# Reading a nanobody interface on a tetratricopeptide repeat protein

The surface this nanobody covers is a patch of helices and neighbouring loops on a tetratricopeptide repeat protein. It takes in the target's amino terminus and mixes nonpolar side chains with polar and acidic ones.

Target sequence: MKTDPNNDIVKLCAQGMNLEGEGKNEEALKLFQQAWNLATNAKEKFIAAHYVARQQKNVSDKLKWDETALNLALEINEDDIKGTYPSLYLNIGKCYEDLNDLDKAKKHYQLALSYTGFLSNDGYGEMIKSGIENGINRVTE

Starting nanobody: QLQLVESGGGLVQAGGSMRLSCAASRNIINYVSGWHRQAPGKQRELVAKIYEGFVLYADSVKGRFTISRDNTKNTVYLQMNSLKVEDTAVYYCAARTPFIGLDYWGQGTQVTVSS

Predicted complex (target, then binder):
């Protein structure tokens, strides 16, 4: 996905991601929530919702935020946003698995798999592919 | 913002070794980190990337170059062995946020491999 490095929402989320790397998850969540509160368009809200979801400890709350992020992503008509779909569907699938809705978990993991062709060719992309494959294996007998 | 500074470049004979370092101004554990290079008159090309425990190399450097990262020092390394004249280039450190796609670049360090 292509973003404007000077956008305030993008900057807040990048700063929060740095805090995550330092193990300061509560401080990161505060920045992500600030980004959500300040977001003014679908793309900004999408980015913020994705990062807020990462810091949720309650699975139902995480699912709500991950679905919010996905719904916003589906409304954004930009060619490069499909690169985010595998991780969005993977995250929702994992939430349904943790809630013991294995049918919905499987459906979302399969959707994630169908979009893996849009992933970056790097270690991040490989991590997402591996997560999807492992998720399918866990929920398939 | 995130700043990246390369060091360790210089002149080396073919068949020799060299280690490049990239110091980041802050923690980079959540970035896709890597090295690119640009030879005179050519486009910048990927050399290596690292994210978590996953590494990726350009075919031209596989088996000769090793990327690594020390998160406690916020530093990415490129160990270059069995150097060839064709490895002569300016080497750039790069970092990318995985989801939102922000790219950060160093200023580059010259590596010259003489025959």
């Amino acid at each position: 996905m292509k973003t404007d490095p000077n956008n305030d929402i993008v900057k807040l989320c990048a700063q929060g991601m740095n805090l995550e790397g330092e193990g300061k998850n509560e401080e990161a969540l505060k920045l992500f929530q600030q980004a959500w509160n300040l977001a003014t368009n679908a793309k900004e809200k999408f980015i913020a919702a994705h990062y807020v979801a990462r810091q949720q400890k309650n699975v139902s709350d995480k699912l709500k935020w991950d679905e919010t992020a996905l719904n916003l992503a589906l409304e954004i008509n930009e060619d490069d946003i499909k690169g985010t779909y595998p991780s969005l569907y993977l995250n929702i699938g994992k939430c349904y698995e943790d809630l013991n809705d294995l049918d919905k978990a499987k459906k979302h993991y399969q959707l994630a798999l169908s979009y893996t062709g849009f992933l970056s060719n790097d270690g991040y992309g490989e991590m997402i592919k591996s997560g999807i494959e492992n998720g399918i294996n866990r929920v398939t007998e | 913002q995130l700043q990246l500074v390369e060091s360790g470049g210089g002149l080396v004979q073919a068949g020799g070794s060299m280690r490049l370092s990239c110091a980041a101004s802050r923690n980079i554990i959540n970035y896709v980190s890597g090295w690119h290079r640009q030879a005179p008159g050519k486009q910048r090309e990927l050399v290596a990337k690292i994210y978590e425990g996953f590494v990726l190399y350009a075919d031209s450097v596989k088996g000769r170059f090793t990327i690594s990262r020390d998160n406690t020092k916020n530093t990415v390394y490129l160990q270059m062995n069995s150097l060839k004249v064709e490895d002569t280039a300016v080497y750039y450190c790069a970092a990318r946020t995985p989801f939102i796609g922000l790219d950060y670049w160093g200023q580059g360090t010259q590596v010259t491999v003489s025959s």

Every structure and binding effect here comes from computation, not measurement. Residues are numbered sequentially along each chain, not by an antibody scheme. Each variant mutates the nanobody's binding loops (CDR1, CDR2 and CDR3) and is compared with the baseline, the best design so far.

## Phenylalanine 99 to glutamine, isoleucine 100 to valine

In CDR3, Phe99 lies against target Met1, Phe46, His50, Tyr51 and Thr84. Its neighbour Ile100 touches target Ile47 and Tyr51, and its backbone hydrogen-bonds to Thr3. Would dropping this variant from a panel mean missing a better binder?

No, predicted binding falls sharply. The variant has no reliable pose, so contacts cannot explain the loss, and neither mutation can be blamed alone.

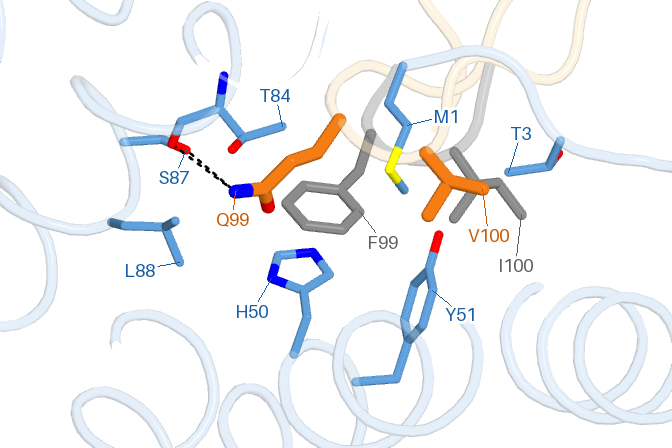
Phenylalanine 99 to glutamine and isoleucine 100 to valine, with old side chains gray, new ones orange, and target residues including Thr3, His50 and Tyr51 blue. These views use one predicted model apiece and draw its polar contacts as dashes; the text follows the consensus of the predictions, so the two can differ.

## Isoleucine 100 to leucine

Leucine keeps the size of the side chain resting on target Ile47 and Tyr51 but moves its branch point. What is the binding outcome?

A large predicted reduction, again without a trustworthy pose. Side-chain shape may matter in this version of the loop, but there are no contacts to confirm it.

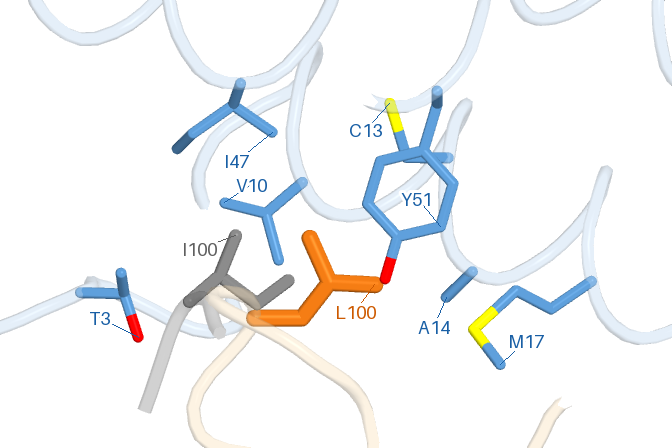
Isoleucine 100 to leucine, near target Thr3, Ala14, Ile47 and Tyr51.

## Proline 98 to isoleucine, isoleucine 100 to methionine, leucine 102 to phenylalanine

On either side of binder Ile100, Pro98 meets target Tyr124 and Leu102 meets target Pro5 and Val10. Would these three hydrophobic replacements tighten or loosen the grip?

They are predicted to loosen it greatly. No dependable complex emerges. Losing proline's rigidity or adding bulk could disturb CDR3, but the effects cannot be separated.

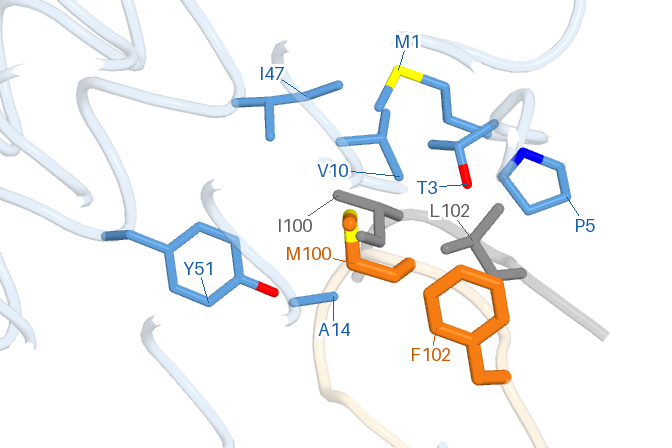
Isoleucine 100 to methionine and leucine 102 to phenylalanine, with target Pro5, Val10, Ile47 and Tyr51.

## Arginine 96 to tyrosine

Arg96 in CDR3 only grazes target Met1. How would tyrosine change the interaction?

It is expected to strengthen it, and this variant becomes the baseline. Tyr96 merely brushes target Asp122, while binder Phe99 gains contact with target Ile47. The benefit may therefore be indirect, coming from how the loop settles.

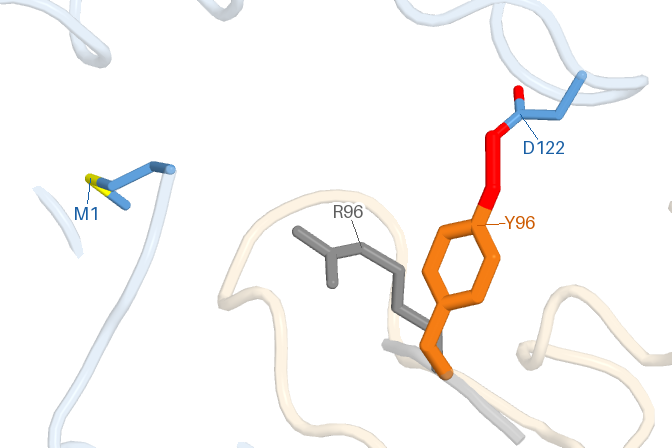
Arginine 96 to tyrosine, with target Met1 and Asp122.

## Leucine 102 to methionine

Leu102 in CDR3 covers target Pro5 and Val10. Is a colleague right to think that methionine would bind more poorly?

Yes, the prediction is far poorer. Met102 keeps Val10 but loses Pro5. Binder Phe99 also parts from target Ile47 and Tyr51, and binder Asn30 stops packing against target Met17. Branched leucine may brace the loop in a way that flexible methionine cannot.

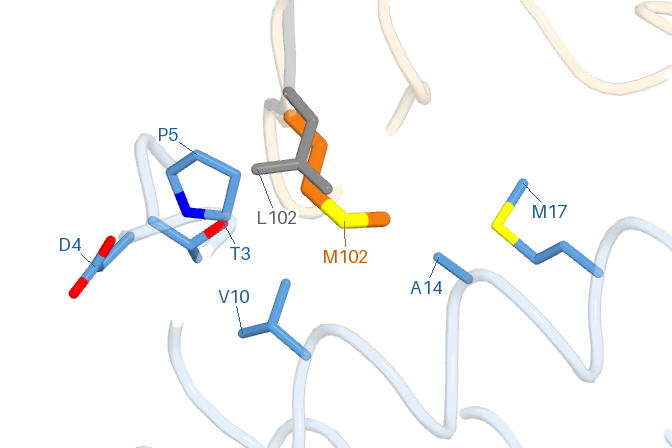
Leucine 102 to methionine, near target Pro5, Val10 and Met17.

## Phenylalanine 54 to tyrosine

In this baseline, Phe54 of CDR2 lies across target Gly123, Glu126, Met127 and Ser130. Would skipping the tyrosine variant mean overlooking a better binder?

No, computed binding is about the same, and the baseline stays. Tyr54 keeps those contacts except Ser130, which suggests that the hydroxyl is tolerated but adds little.

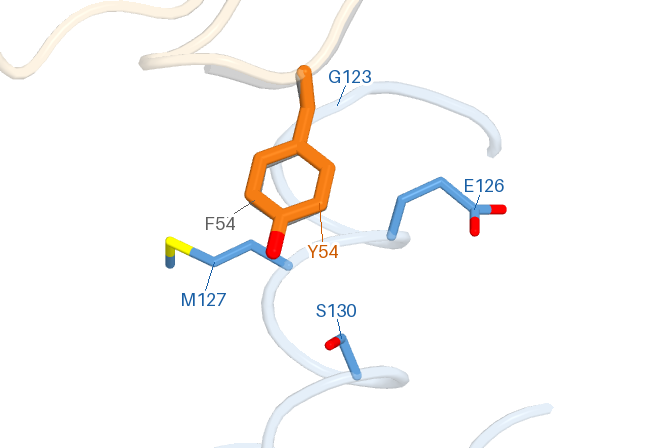
Phenylalanine 54 to tyrosine, with target Gly123, Glu126, Met127 and Ser130.

## Leucine 56 to asparagine

Leu56 in CDR2 leans on Asn121 in a target loop. What does asparagine do to binding?

It brings a predicted improvement and is carried forward. Asn56 hydrogen-bonds to target Glu126, and binder Lys49 gains a hydrogen bond to the backbone of target Asn121. An amide probably suits this polar, acidic patch better than a hydrocarbon does.

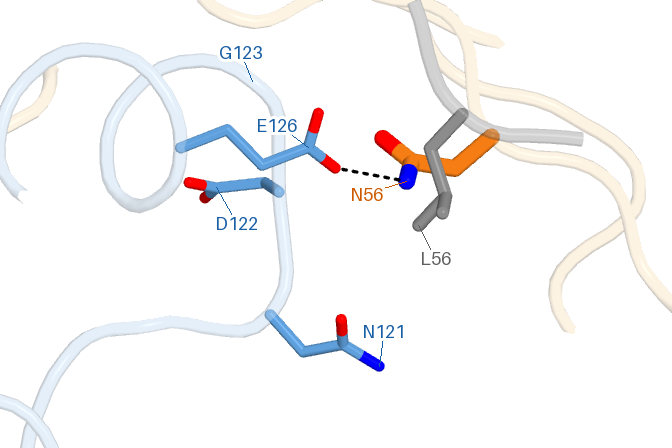
Leucine 56 to asparagine, with target Asn121, Asp122, Gly123 and Glu126.

## Phenylalanine 54 to threonine

Binder Phe54 now touches target Gly123, Glu126 and Met127. Would threonine tighten or loosen the hold?

It loosens the modelled hold. Thr54 reaches only Gly123, and binder Ile100 loses its packing against target Thr3. Threonine seems too short to span the surface that either aromatic ring covers.

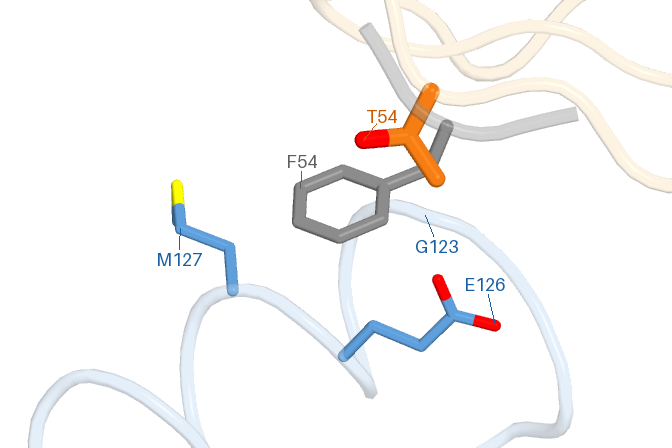
Phenylalanine 54 to threonine, beside target Gly123, Glu126 and Met127.

## Phenylalanine 99 to glutamine

Binder Phe99 sits among target Met1, Phe46, Ile47, His50, Tyr51 and Thr84. How would glutamine, on its own this time, alter the interaction?

It would weaken it greatly, by prediction. Gln99 gives up all those partners and lies against target Tyr124, while binder Ile100 loses packing with target Thr3 and Ala14. A flexible amide is probably a poor substitute for a ring in this largely aromatic pocket.

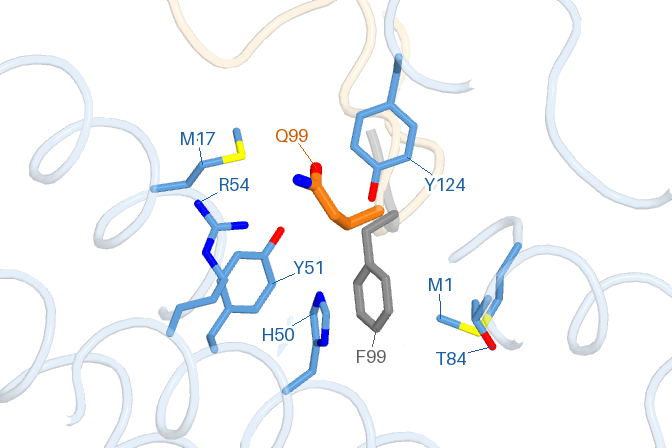
Phenylalanine 99 to glutamine, with target His50, Tyr51, Thr84 and Tyr124.

## Valine 32 to glutamate, phenylalanine 99 to methionine

Val32 in CDR1 touches target Asp122, and binder Phe99 occupies the pocket just described. A colleague expects this pair of mutations to weaken binding. Does the prediction agree?

Yes, computed binding declines. Glu32 hydrogen-bonds to the backbone of target Gly123 and Tyr124 but brings its negative charge close to Asp122. Met99 retains only target Phe46, His50 and Thr84. Binder Lys49 trades its hydrogen bond for a salt bridge with target Asp122, and binder Asn56 and Tyr96 lose hydrogen bonds. Repulsion and a less filled pocket could both contribute.

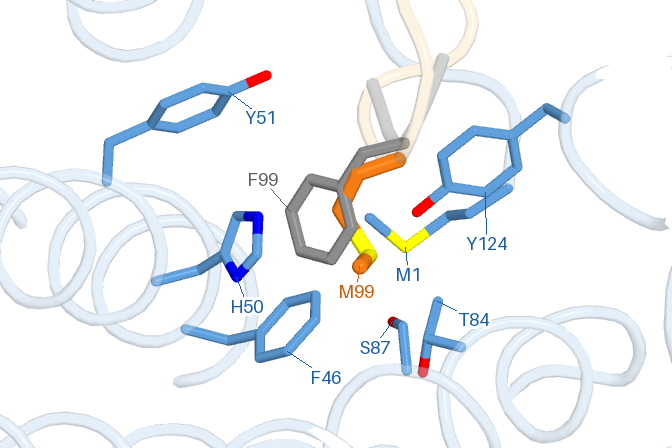
Phenylalanine 99 to methionine, with target Phe46, His50, Tyr51 and Thr84.

## Tyrosine 31 to glutamine, lysine 49 to methionine, isoleucine 100 to glutamate

Tyr31 in CDR1 rests on target Met17 and hydrogen-bonds to Asn18. Lys49 in CDR2 engages target Asn121 and Asp122, and Ile100 in CDR3 touches target Thr3, Ala14, Ile47 and Tyr51. Would leaving this variant out cost us a better binder?

No, expected binding drops steeply, and no convincing pose remains to explain why. Placing glutamate on a nonpolar patch is plausibly costly, though any of the three mutations could be responsible.

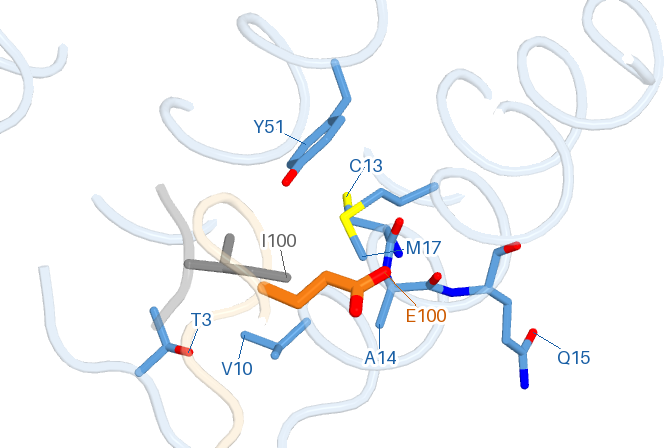
Isoleucine 100 to glutamate, laid onto the earlier design's pose, near target Thr3, Val10, Ala14 and Tyr51.

## Phenylalanine 54 to tyrosine, phenylalanine 99 to methionine

Binder Phe54 covers target Gly123, Glu126 and Met127, while binder Phe99 fills the pocket around target His50. What comes of mutating both?

A reduction in predicted binding. Tyr54 keeps the same partners, but Met99 touches only target His50 and Thr84, and losses elsewhere include binder Asn56's hydrogen bond to target Glu126. Since Tyr54 alone makes little difference in an earlier baseline, methionine is the likelier cause.

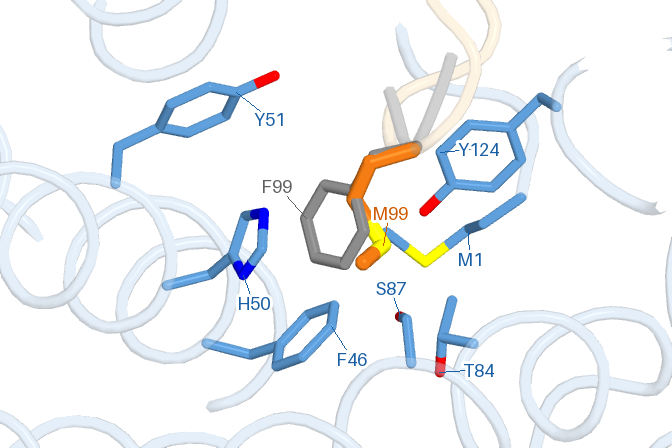
Phenylalanine 99 to methionine, among target Met1, Phe46, His50 and Thr84.

## Phenylalanine 99 to tyrosine

Tyrosine adds a hydroxyl to the binder ring that nestles against target Phe46, His50, Tyr51 and their neighbours. Does the grip tighten or loosen?

It is computed to loosen substantially. Tyr99 hydrogen-bonds to target Ser87 and Tyr124 but loses Met1, Ile47 and Tyr51, and binder Lys49 lets go of target Asn121 and Asp122. Accommodating the hydroxyl may shift the ring, at a cost the new bonds do not repay.

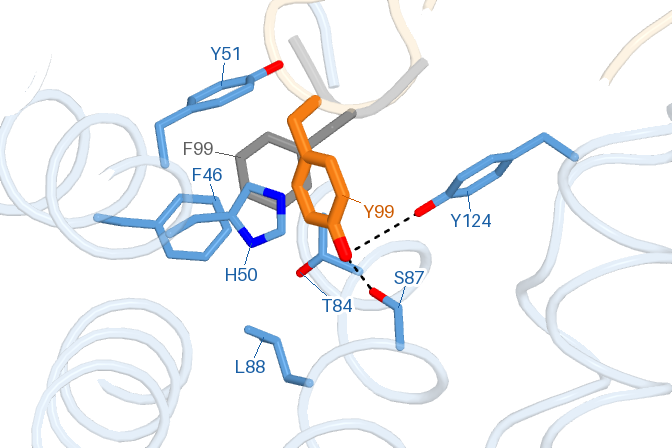
Phenylalanine 99 to tyrosine, with target Phe46, His50, Ser87 and Tyr124.

## Glutamate 52 to aspartate, isoleucine 100 to leucine

Glu52 in CDR2 has no lasting contact with the target, while binder Ile100 touches target Thr3, Ala14, Ile47 and Tyr51. How would this pair change the interaction?

It is predicted to strengthen it, and both mutations join the baseline. Leu100 adds a backbone-to-backbone hydrogen bond with target Thr3 and lies against Cys13, Ala14 and Tyr51. Asp52 just skims target Met127.

Leucine alone fares very badly in the starting design, so context appears to matter. The difference could come from binder Asp52, Asn56 or Tyr96, and the contacts do not settle which.

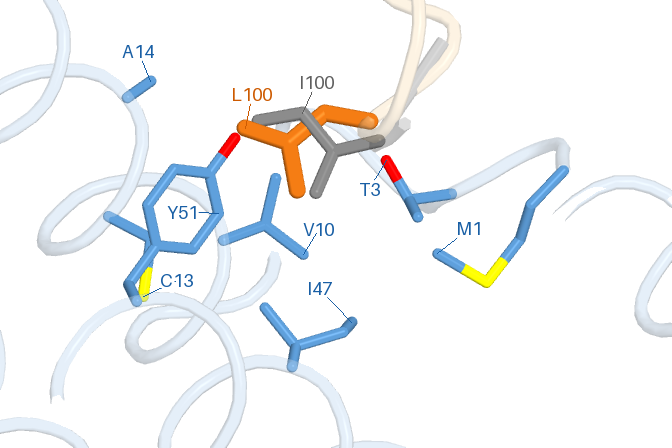
Isoleucine 100 to leucine, with target Thr3, Cys13, Ala14 and Tyr51.

## Leucine 102 to methionine, alongside Leu100

Binder Leu102 still rests on target Pro5 and Val10. Is a colleague justified in expecting methionine to bind more poorly in this altered loop?

Yes, predicted binding is again much weaker. Met102 now keeps Pro5 and loses Val10. Binder Leu100 loses target Cys13 and its added bond to Thr3, and binder Arg26 loses a salt bridge with target Glu22. In both backgrounds, leucine seems better shaped to span the patch.

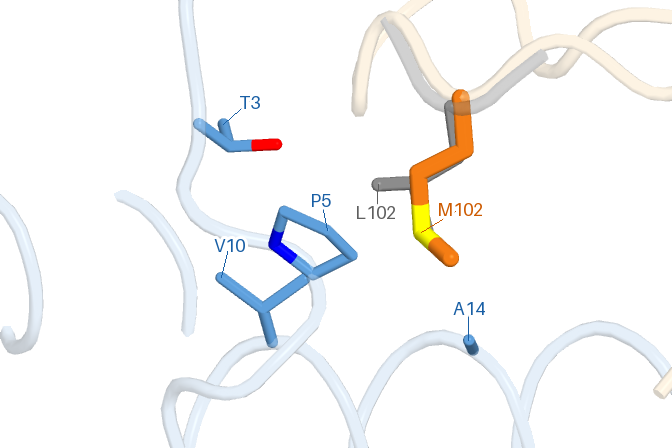
Leucine 102 to methionine, beside target Thr3, Pro5, Val10 and Ala14.

## Phenylalanine 54 to arginine, tyrosine 96 to arginine, glycine 101 to glutamate

Binder Phe54 covers target Gly123, Glu126 and Met127. In CDR3, Tyr96 now hydrogen-bonds to target Asp122, and Gly101 hardly reaches target Met1. If we drop this variant, do we miss a better binder?

Yes, it is predicted to bind better, and it becomes the baseline. Glu101 lies against target Met1 and hydrogen-bonds to its backbone. Binder Arg54 keeps target Gly123 and Glu126, while Arg96 makes no persistent contact. The hold on the amino terminus may help, as may a positive charge near Glu126, but no mutation can take sole credit.

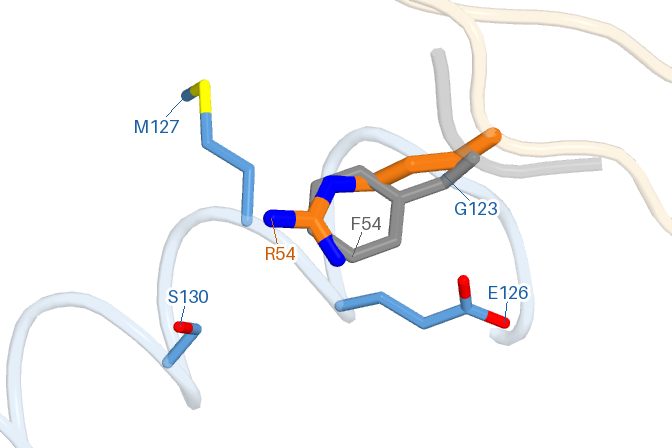
Phenylalanine 54 to arginine, with target Gly123, Glu126, Met127 and Ser130.

## Tyrosine 31 to glutamate, threonine 97 to tyrosine

Tyr31 in CDR1 and Thr97 in CDR3 both touch target Met17, and Tyr31 also hydrogen-bonds to target Asn18. What is the outcome of these two mutations?

A large reduction in computed binding. Glu31 scarcely meets Asn18, although Tyr97 hydrogen-bonds to it and contacts target Ala14 and Met17. Binder Arg26 and Asn27 also gain bonds to Asn18, but Phe99 loses target Met1 and Ile47, and Leu100 loses target Cys13. Removing one ring may leave a gap, or adding the other may displace CDR3.

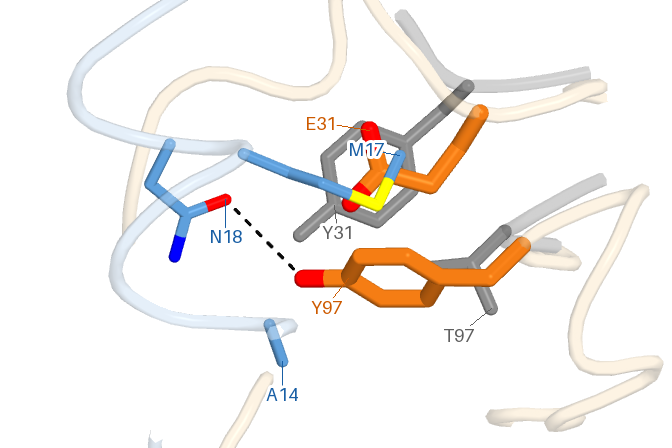
Threonine 97 to tyrosine and tyrosine 31 to glutamate, with target Ala14, Met17 and Asn18.

## The resulting design and what the target favors

The best design overall carries glutamate 52 to aspartate, phenylalanine 54 to arginine, leucine 56 to asparagine, isoleucine 100 to leucine and glycine 101 to glutamate, with position 96 back at arginine. It is predicted to bind far better than the start, with a confidently modelled interface.

Final nanobody: QLQLVESGGGLVQAGGSMRLSCAASRNIINYVSGWHRQAPGKQRELVAKIYDGRVNYADSVKGRFTISRDNTKNTVYLQMNSLKVEDTAVYYCAARTPFLELDYWGQGTQVTVSS

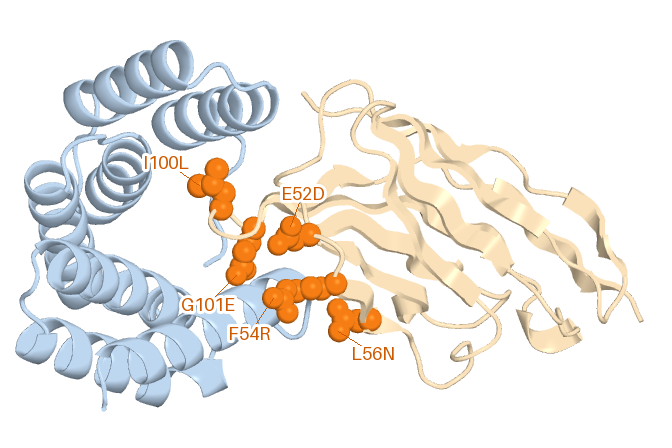
The whole final complex, with the target pale blue, the binder pale orange, and side chains that differ from the start as orange spheres.

The predictions favor a closely fitted hydrophobic CDR3. That means phenylalanine at 99 in the pocket around target Phe46, His50 and Tyr51, and leucine at 102 across target Pro5 and Val10. Position 100 suits a branched nonpolar side chain, with its backbone bonded to target Thr3, although the choice between isoleucine and leucine depends on the rest of the binder.

Around this core, they favor asparagine at 56 and a side chain at 54 long enough to reach target Glu126. Glutamate at 101 against target Met1 and tyrosine at 31 against target Met17 and Asn18 also belong to the favored design, though neither is tested alone.

The predictions argue against glutamine, tyrosine or methionine at 99, methionine at 102 and threonine at 54, and more tentatively against acidic residues at 31, 32 or 100. On this surface, they favor new hydrogen bonds when the core packing is preserved.